# Side-chain swaps in a minibinder against a cupin domain

The target was a cupin domain-containing protein from Actinomycetes, and the sequence used may represent one domain of it.

Target sequence: MTNNAAPTVRKFDTAHSDRTTQLPDHRIRITPAVEATEGGPLSAYGATFGQGERAKLPAPYEEVWVIVRGLLRLNWNGDSLTVGAGEYLHVPRNSPGEVEALEETTLVCVSVPAH

The binder was a helical minibinder of 94 residues.

Starting sequence: NKKIEKRKKKIYKKLAKKLKKIAKKMIKEGKSDDEILAELKKEFIKFIDKHMKLKASEISDVVIDAAVLNFLYGYKDGSIAGLGFESYVLRNIR

Structure prediction before any mutation:
């Protein structure tokens, strides 16, 4: 039998907290929200990419990326699409491709399994 | 404080350089990803005990394994996962 108190709903800012980390040599900030240390099945975090920053997609996680503001371009197997505010990506495990921030872009990522 | 951030950046870069050297060598030797991850984990645990807020014994293996996997994806493919490794380490250095 587990001793559970009532679950606690938490609110997070997408771009700013006392744990926001500016990555050296990049115009990228990461704001963790739900982390693997909590023992749950998923992670959630905010990310802000400066204009022109790029990132490659293959990762060992299935993710949803919700764009809060800005514009990303996804290049994948010769195809290209853009994703802006109010839109989102489903990113399967080990997806090929690369994103580029066409302008400063802030997003929320939910990721399984937790990391 | 910029002094603290600069110190943490320097400490992180030393770790990253060491892990890259291990990965590079073992890839050249034809080692499997599992073998590489195990060796990276040993080195990362030493770093955790020396530099981070918690001892490795206080951190679940799931968390440590995820961090090392993120590093290897970043090293091999330039994956966004490598940014997760960097972020995790930087915010947990003493």
């Amino acid at each position: 039998m587990t001793n559970n108190a009532a679950p606690t709903v938490r609110k997070f800012d997408t771009a700013h907290s006392d744990r926001t980390t500016q990555l050296p040599d990049h115009r990228i900030r990461i704001t963790p929200a739900v982390e693997a240390t909590e023992g749950g099945p998923l992670s959630a975090y905010g990310a802000t990419f400066g204009q022109g920053e790029r990132a490659k997609l293959p990762a060992p996680y299935e993710e949803v990326w919700v764009i809060v503001r800005g514009l990303l371009r996804l290049n994948w197997n010769g195809d290209s699409l853009t994703v802006g505010a109010g839109e989102y990506l489903h990113v399967p495990r080990n997806s090929p491709g690369e994103v580029e921030a066409l302008e400063e872009t802030t997003l929320v990522c939910v990721s399984v399994p937790a990391h | 404080n910029k002094k603290i951030e600069k110190r943490k950046k320097k400490i992180y870069k030393k770790l990253a350089k060491k892990l890259k050297k291990i990965a590079k060598k073992m890839i050249k030797e034809g080692k499997s990803d599992d073998e590489i991850l195990a060796e990276l984990k040993k080195e990362f645990i030493k770093f955790i005990d020396k530099h981070m807020k918690l001892k490795a014994s206080e951190i679940s293996d799931v968390v440590i394994d995820a961090a090392v996997l993120n590093f290897l994806y970043g090293y091999k493919d330039g994956s966004i996962a490598g940014l997760g490794f960097e972020s995790y380490v930087l915010r947990n250095i003493r």

The site on the target combined strands and loops. Strand residues such as I30, P32, Y45, F49 and Y61 offered nonpolar and aromatic surface. Around them lay the loop from T21 to H26, the proline-rich loop from L57 to P60, the acidic E35 beside a short helix, and the terminal H115.

All structures and binding effects described here were predicted by computation, not measured in a laboratory. Each candidate carried one or two swaps and was compared with the running best from which it was made, initially the starting design.

## 1. R91H

The R91H variant was predicted to lose a great deal of affinity. In helix 4 of the binder, R91 had rested against target P32 and formed a salt bridge with target E35. With histidine, the binder could not be placed reliably. Histidine is shorter and mostly uncharged, so it probably could not sustain that pairing. R91 was kept.

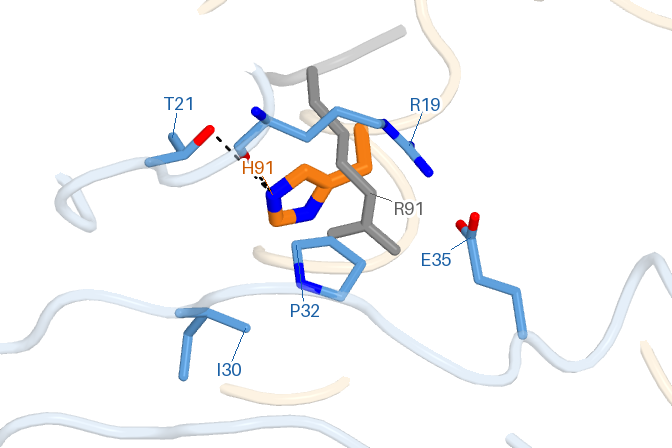
R91H near target R19, P32 and E35, with the old side chain in gray, the new one in orange and target residues in blue. Throughout, dashed lines are the polar contacts of just the one model drawn; the discussion ignores those that don't recur across predictions.

## 2. Y73V

The binder with Y73V was expected to bind less avidly than the running best. Y73, in helix 3, had lain along target P58, A59 and P60 and hydrogen-bonded to target N94. Valine reached only P60. Aromatic rings stack well against prolines, and losing both ring and hydroxyl likely explained the cost. Tyrosine stayed.

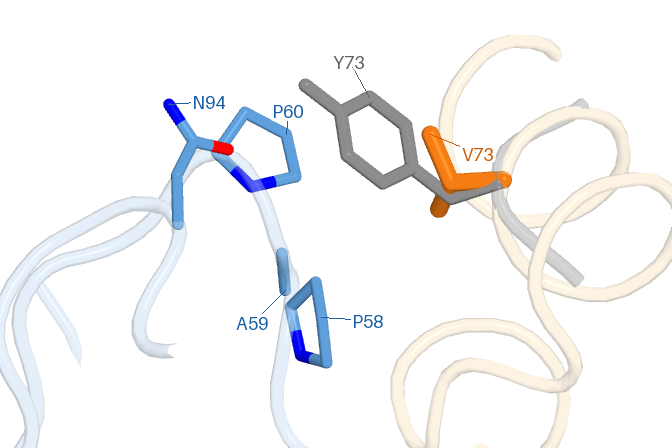
Y73V beside target P58, A59, P60 and N94.

## 3. N70E and E86Q

The complex bearing N70E and E86Q was predicted to be looser than that of the running best. In binder helix 3, E70 preserved asparagine's packing and hydrogen bond with target Y61 and added a hydrogen bond to target H115. In helix 4, Q86 held on to target P24 but lost L23, while binder L83 gained target H26.

Partly burying a charge may have cost more than the new hydrogen bond returned, but neither swap was tested alone. Both were dropped.

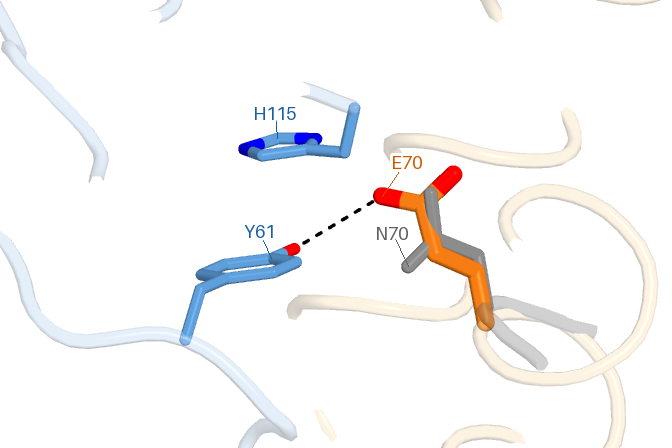
N70E beside target Y61 and H115.

## 4. E86A

When E86A was introduced, the computed verdict for binding was essentially no change. Binder E86 had leaned on target L23 and P24, whereas alanine only grazed L23. Elsewhere, binder Y12, I80 and R91 picked up target P24, F49 and R19, respectively. Either the glutamate contributed little or these adjustments made up for it. The starting design remained the running best.

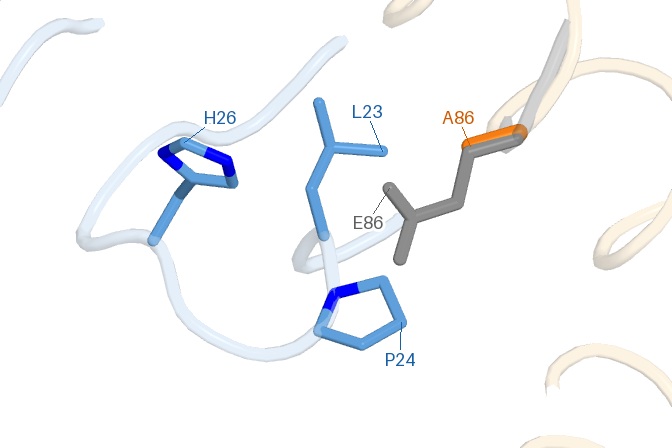
E86A beside target L23, P24 and H26.

## 5. S87N

With S87N in place, the modelled binder bound the target worse. S87, in helix 4, had touched target I30. Asparagine touched both I30 and L23, and binder I80 gained target F49. The extra contact plausibly came at a price, since an amide among nonpolar side chains gives up water without finding replacement hydrogen bonds. The swap was set aside.

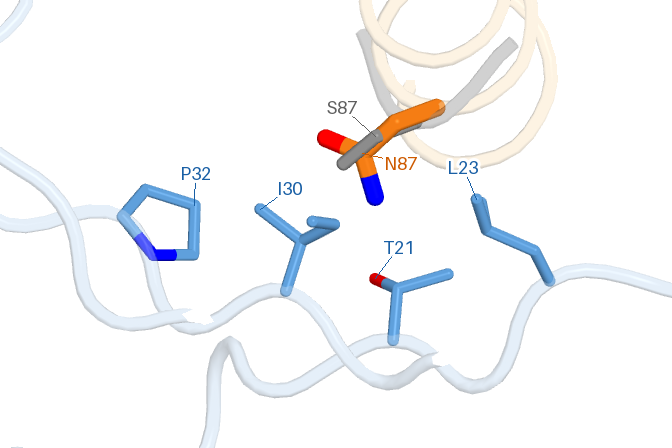
S87N among target T21, L23, I30 and P32.

## 6. S87A

The S87A variant gained predicted affinity. Alanine retained the contact with target I30 and added target T21, while binder I80 and L83 reached target F49 and H26, respectively. A methyl group probably suited this largely nonpolar spot because it fitted closely without burying a polar group, as serine and asparagine would. S87A was carried forward in the new running best.

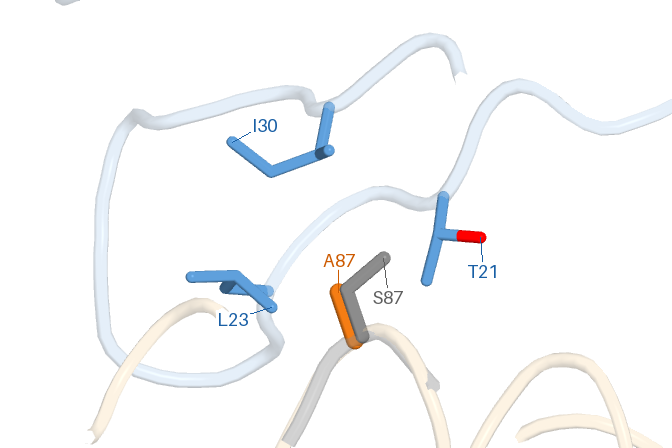
S87A among target T21, L23 and I30.

## 7. Y73I and L83Q

The binder with Y73I and L83Q was expected to bind far less avidly than the running best. Binder Y73 had covered the target's P58 to P60 loop and bonded to N94, and L83, in helix 4, had met target L23 and H26. No dependable arrangement of the new complex emerged. Removing the ring and making a nonpolar contact polar could each have hurt, and their shares were unknown. Neither swap was kept.

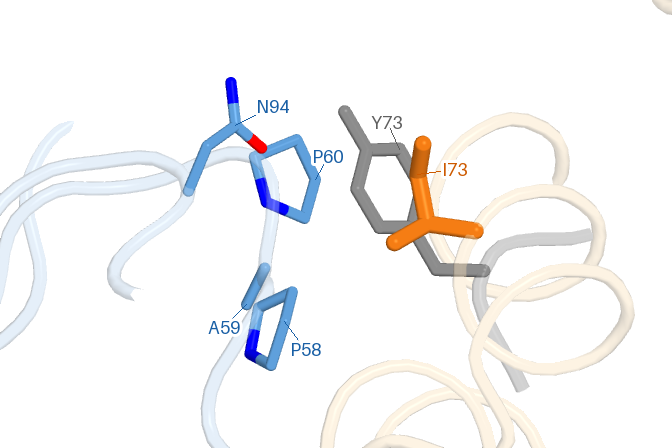
Y73I beside target P58, A59, P60 and N94.

## 8. A66S

The modelled complex bearing A66S was about as tight as that of the running best. Alanine and serine at this helix 3 position both sat against target H115. The hydroxyl made no new hydrogen bond to the target, which suggested that either small residue would serve. Alanine stayed.

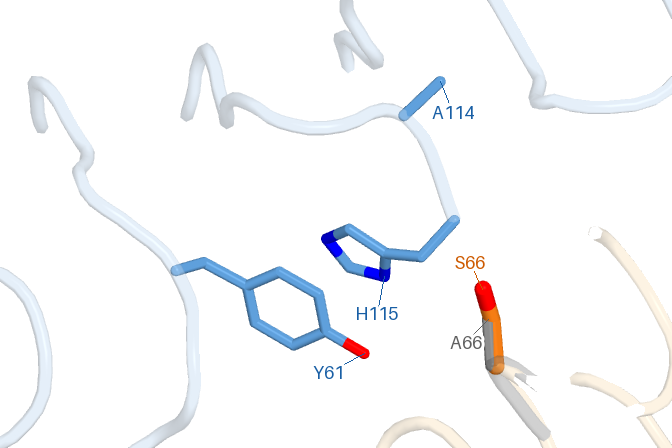
A66S near target Y61, A114 and H115.

## 9. A66S and A87Q

When A66S and A87Q were introduced together, the prediction was impaired binding. Binder S66 still met target H115, and Q87 met target T21 and I30 as alanine had, but binder L90 lost T21. Because A66S alone had been neutral, glutamine was the likelier cause, perhaps by crowding helix 4 against the target. The pair was discarded.

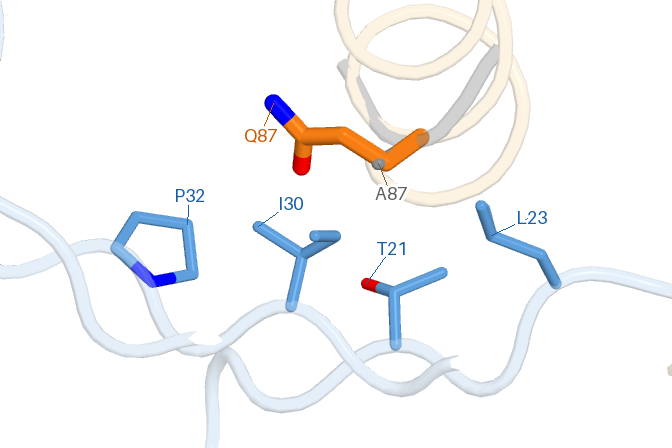
A87Q among target T21, L23, I30 and P32.

## 10. A87M

With A87M in place, the binder was predicted to bind far worse. Methionine kept alanine's contact with target I30 but lost T21. Nonpolar character alone was evidently not enough at binder position 87, where a long side chain probably prevented the helix from seating closely. A87 was retained.

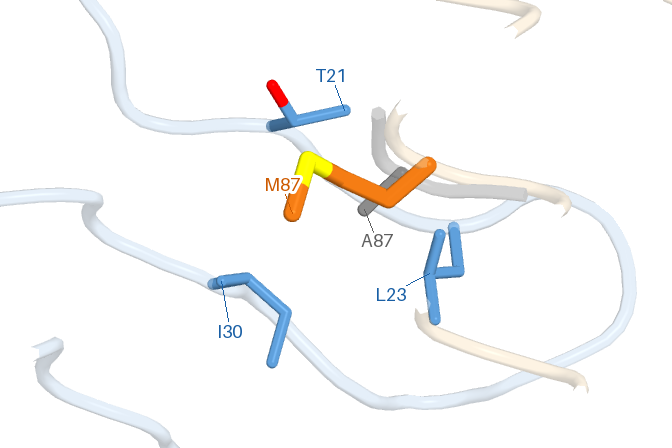
A87M among target T21, L23 and I30.

## 11. V63Y and E86L

The variant with V63Y and E86L suffered a large loss of computed affinity. In binder helix 3, Y63 kept valine's contacts with target A36 and T37 and extended to H115. L86 touched target L23 and P24, as glutamate had. Meanwhile, binder A66 lost target H115 and binder A87 lost target T21.

The bulky tyrosine may have displaced its neighbours, although no candidate isolated either swap. The running best was unchanged.

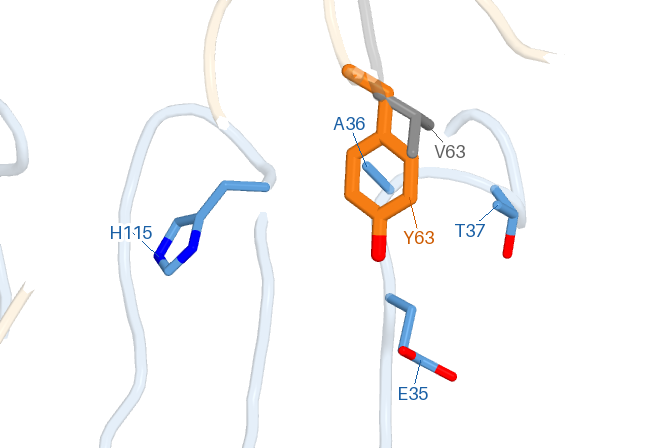
V63Y near target E35, A36, T37 and H115.

## 12. A87R

The binder with A87R was expected to bind much less avidly than the running best. Alanine had fitted against target T21 and I30, whereas the arginine variant had no trustworthy placement. A long, charged side chain presumably found little room there, in keeping with the results for asparagine, glutamine and methionine. Alanine again stayed.

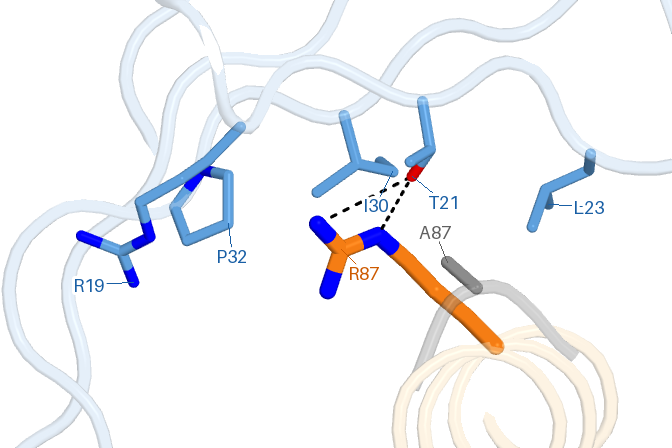
A87R among target R19, T21, L23, I30 and P32.

## 13. G78W

The complex bearing G78W was predicted to be far looser than that of the running best. In the binder loop between helices 3 and 4, glycine and tryptophan alike only brushed target K56, though binder L83 lost target H26. These contacts did little to explain so large an effect. The loop may have needed a backbone shape that glycine adopts more easily, and G78 was kept.

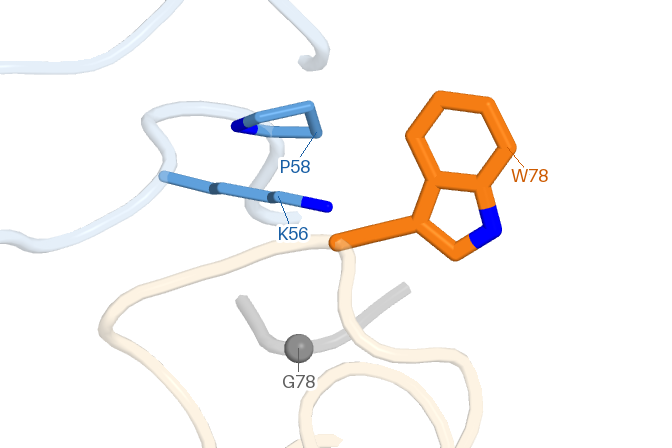
G78W near target K56 and P58.

## 14. E86M

When E86M was introduced, predicted binding stayed about the same. Methionine lay against target L23 and P24 just as glutamate had, while binder A87 lost target T21. Together with E86A, this suggested that binder position 86 was fairly indifferent to size and charge. The swap was not carried forward.

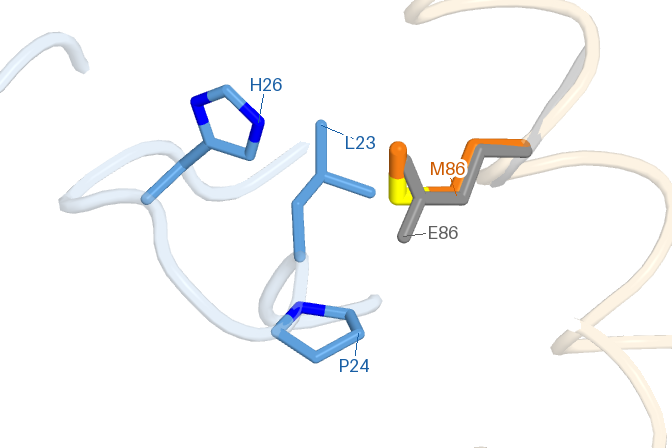
E86M beside target L23, P24 and H26.

## 15. G84I

With G84I in place, the modelled binder bound the target better. G84, in helix 4, had made no lasting contact, whereas isoleucine reached I30 and Y45 on the target's strands. It probably filled vacant space over this nonpolar surface, and replacing glycine may also have steadied the helix. G84I joined S87A in the running best.

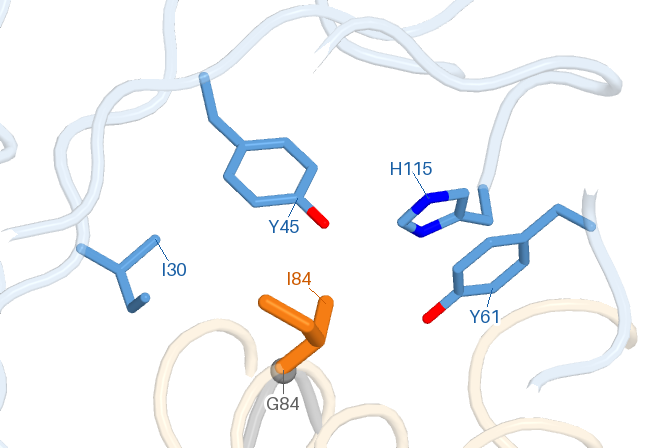
G84I near target I30, Y45, Y61 and H115.

## 16. I59L and D77Y

The variant with I59L and D77Y was predicted to gain affinity. In a binder loop, I59 had lacked any consistent target contact, and leucine just skimmed target T37. At the end of helix 3, Y77 rested on target P58, as aspartate had.

An aromatic ring is generally a better partner for proline than a carboxylate is, but the gain could be assigned only to the pair. Both swaps entered the running best.

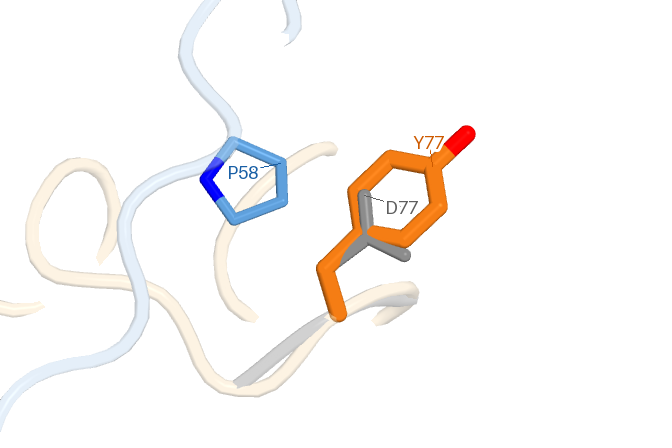
D77Y beside target P58.

## 17. L90F and R91K

The binder with L90F and R91K was expected to bind less avidly than the running best. In helix 4, L90 had touched target T21 and P24, but phenylalanine kept only T21, which binder A87 lost. K91 preserved the contact with target P32 and the salt bridge to E35, without arginine's close approach to the like-charged target R19.

Poorer packing may have outweighed any relief of repulsion, though the swaps were not separated. Neither was adopted.

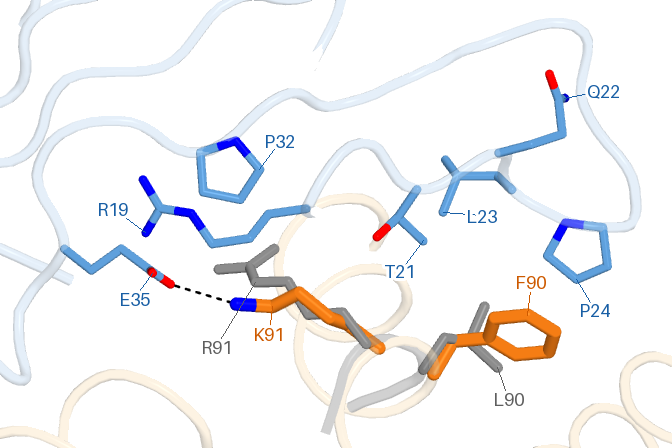
L90F and R91K near target R19, T21, P24, P32 and E35.

## 18. K13Q

The computed complex bearing K13Q was about as tight as that of the running best. K13, in binder helix 1, had formed a salt bridge with target D25, which glutamine scarcely reached. Salt bridges often contribute little when water competes for the charges, and binder K9 offered D25 another partner, so this one may have been dispensable. Lysine stayed.

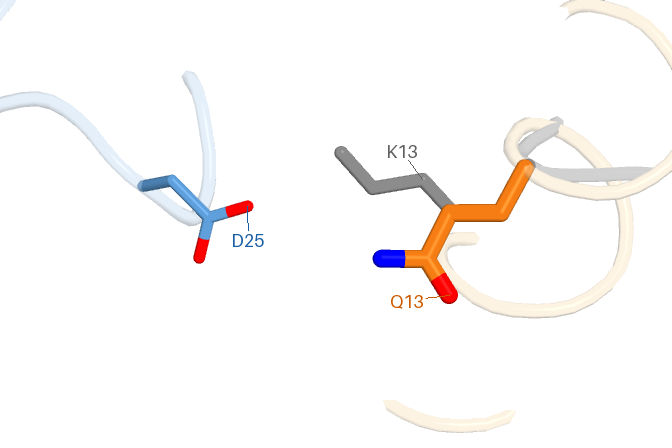
K13Q beside target D25.

## 19. A66S

When A66S was introduced into the updated running best, the predicted verdict was again no real change. Serine sat against target H115 as alanine had, so the swaps adopted in between had apparently left this position's tolerance intact. A66 was retained.

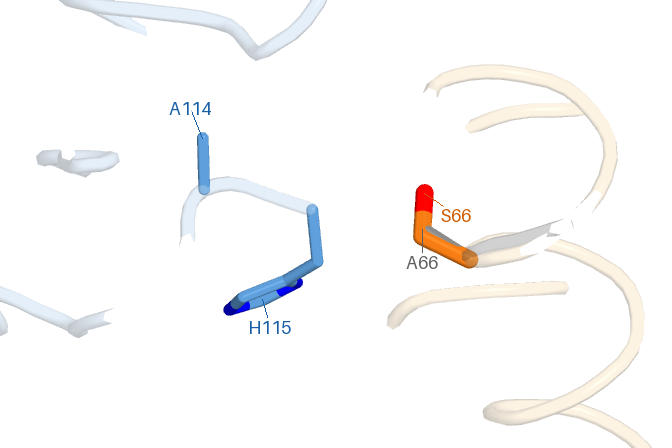
A66S beside target A114 and H115.

## The overall best design

The best design was candidate 16, which carried I59L, D77Y, G84I and S87A. It was predicted to bind far better than the start, and its interface was modelled with confidence.

Final sequence: NKKIEKRKKKIYKKLAKKLKKIAKKMIKEGKSDDEILAELKKEFIKFIDKHMKLKASELSDVVIDAAVLNFLYGYKYGSIAGLIFEAYVLRNIR

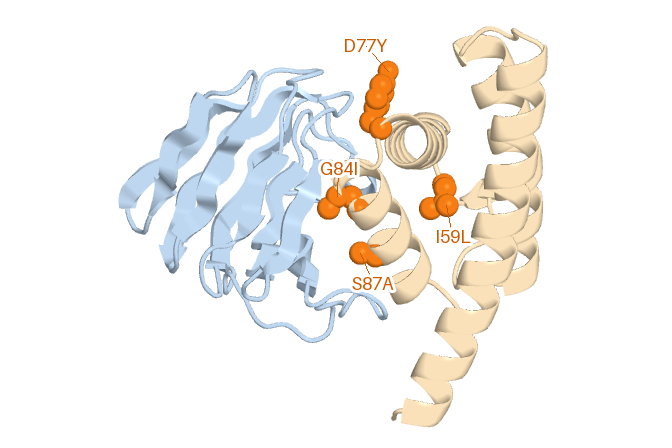
The whole final complex, with the target in pale blue, the binder in pale orange and the side chains that differ from the start as orange spheres.

## What this target wanted from a binder

In binder helix 4, the predictions favored nonpolar side chains matched to the available space: isoleucine at 84 against target I30 and Y45, but only alanine at 87 against target T21 and I30. Binder L83 and L90 lined the target's T21 to H26 loop, and R91 supplied a long, positive partner for target E35. Binder I80, never varied, met target F49, A55 and W65 and shared a backbone hydrogen bond with K56.

Along the target's P58 to P60 loop, the predictions favored tyrosine at binder position 73, and also at 77 when it came with L59. Binder S79 and N70 added hydrogen bonds to the target's P58 backbone and to Y61 and H115, respectively. Binder positions 13, 66 and 86 tolerated the single swaps tried.

The predictions argued against polar or large residues at 87, tryptophan at 78, histidine at 91 and removal of the ring at 73. They also disfavored N70E, L83Q, V63Y, L90F and R91K, though these were seen only within paired swaps.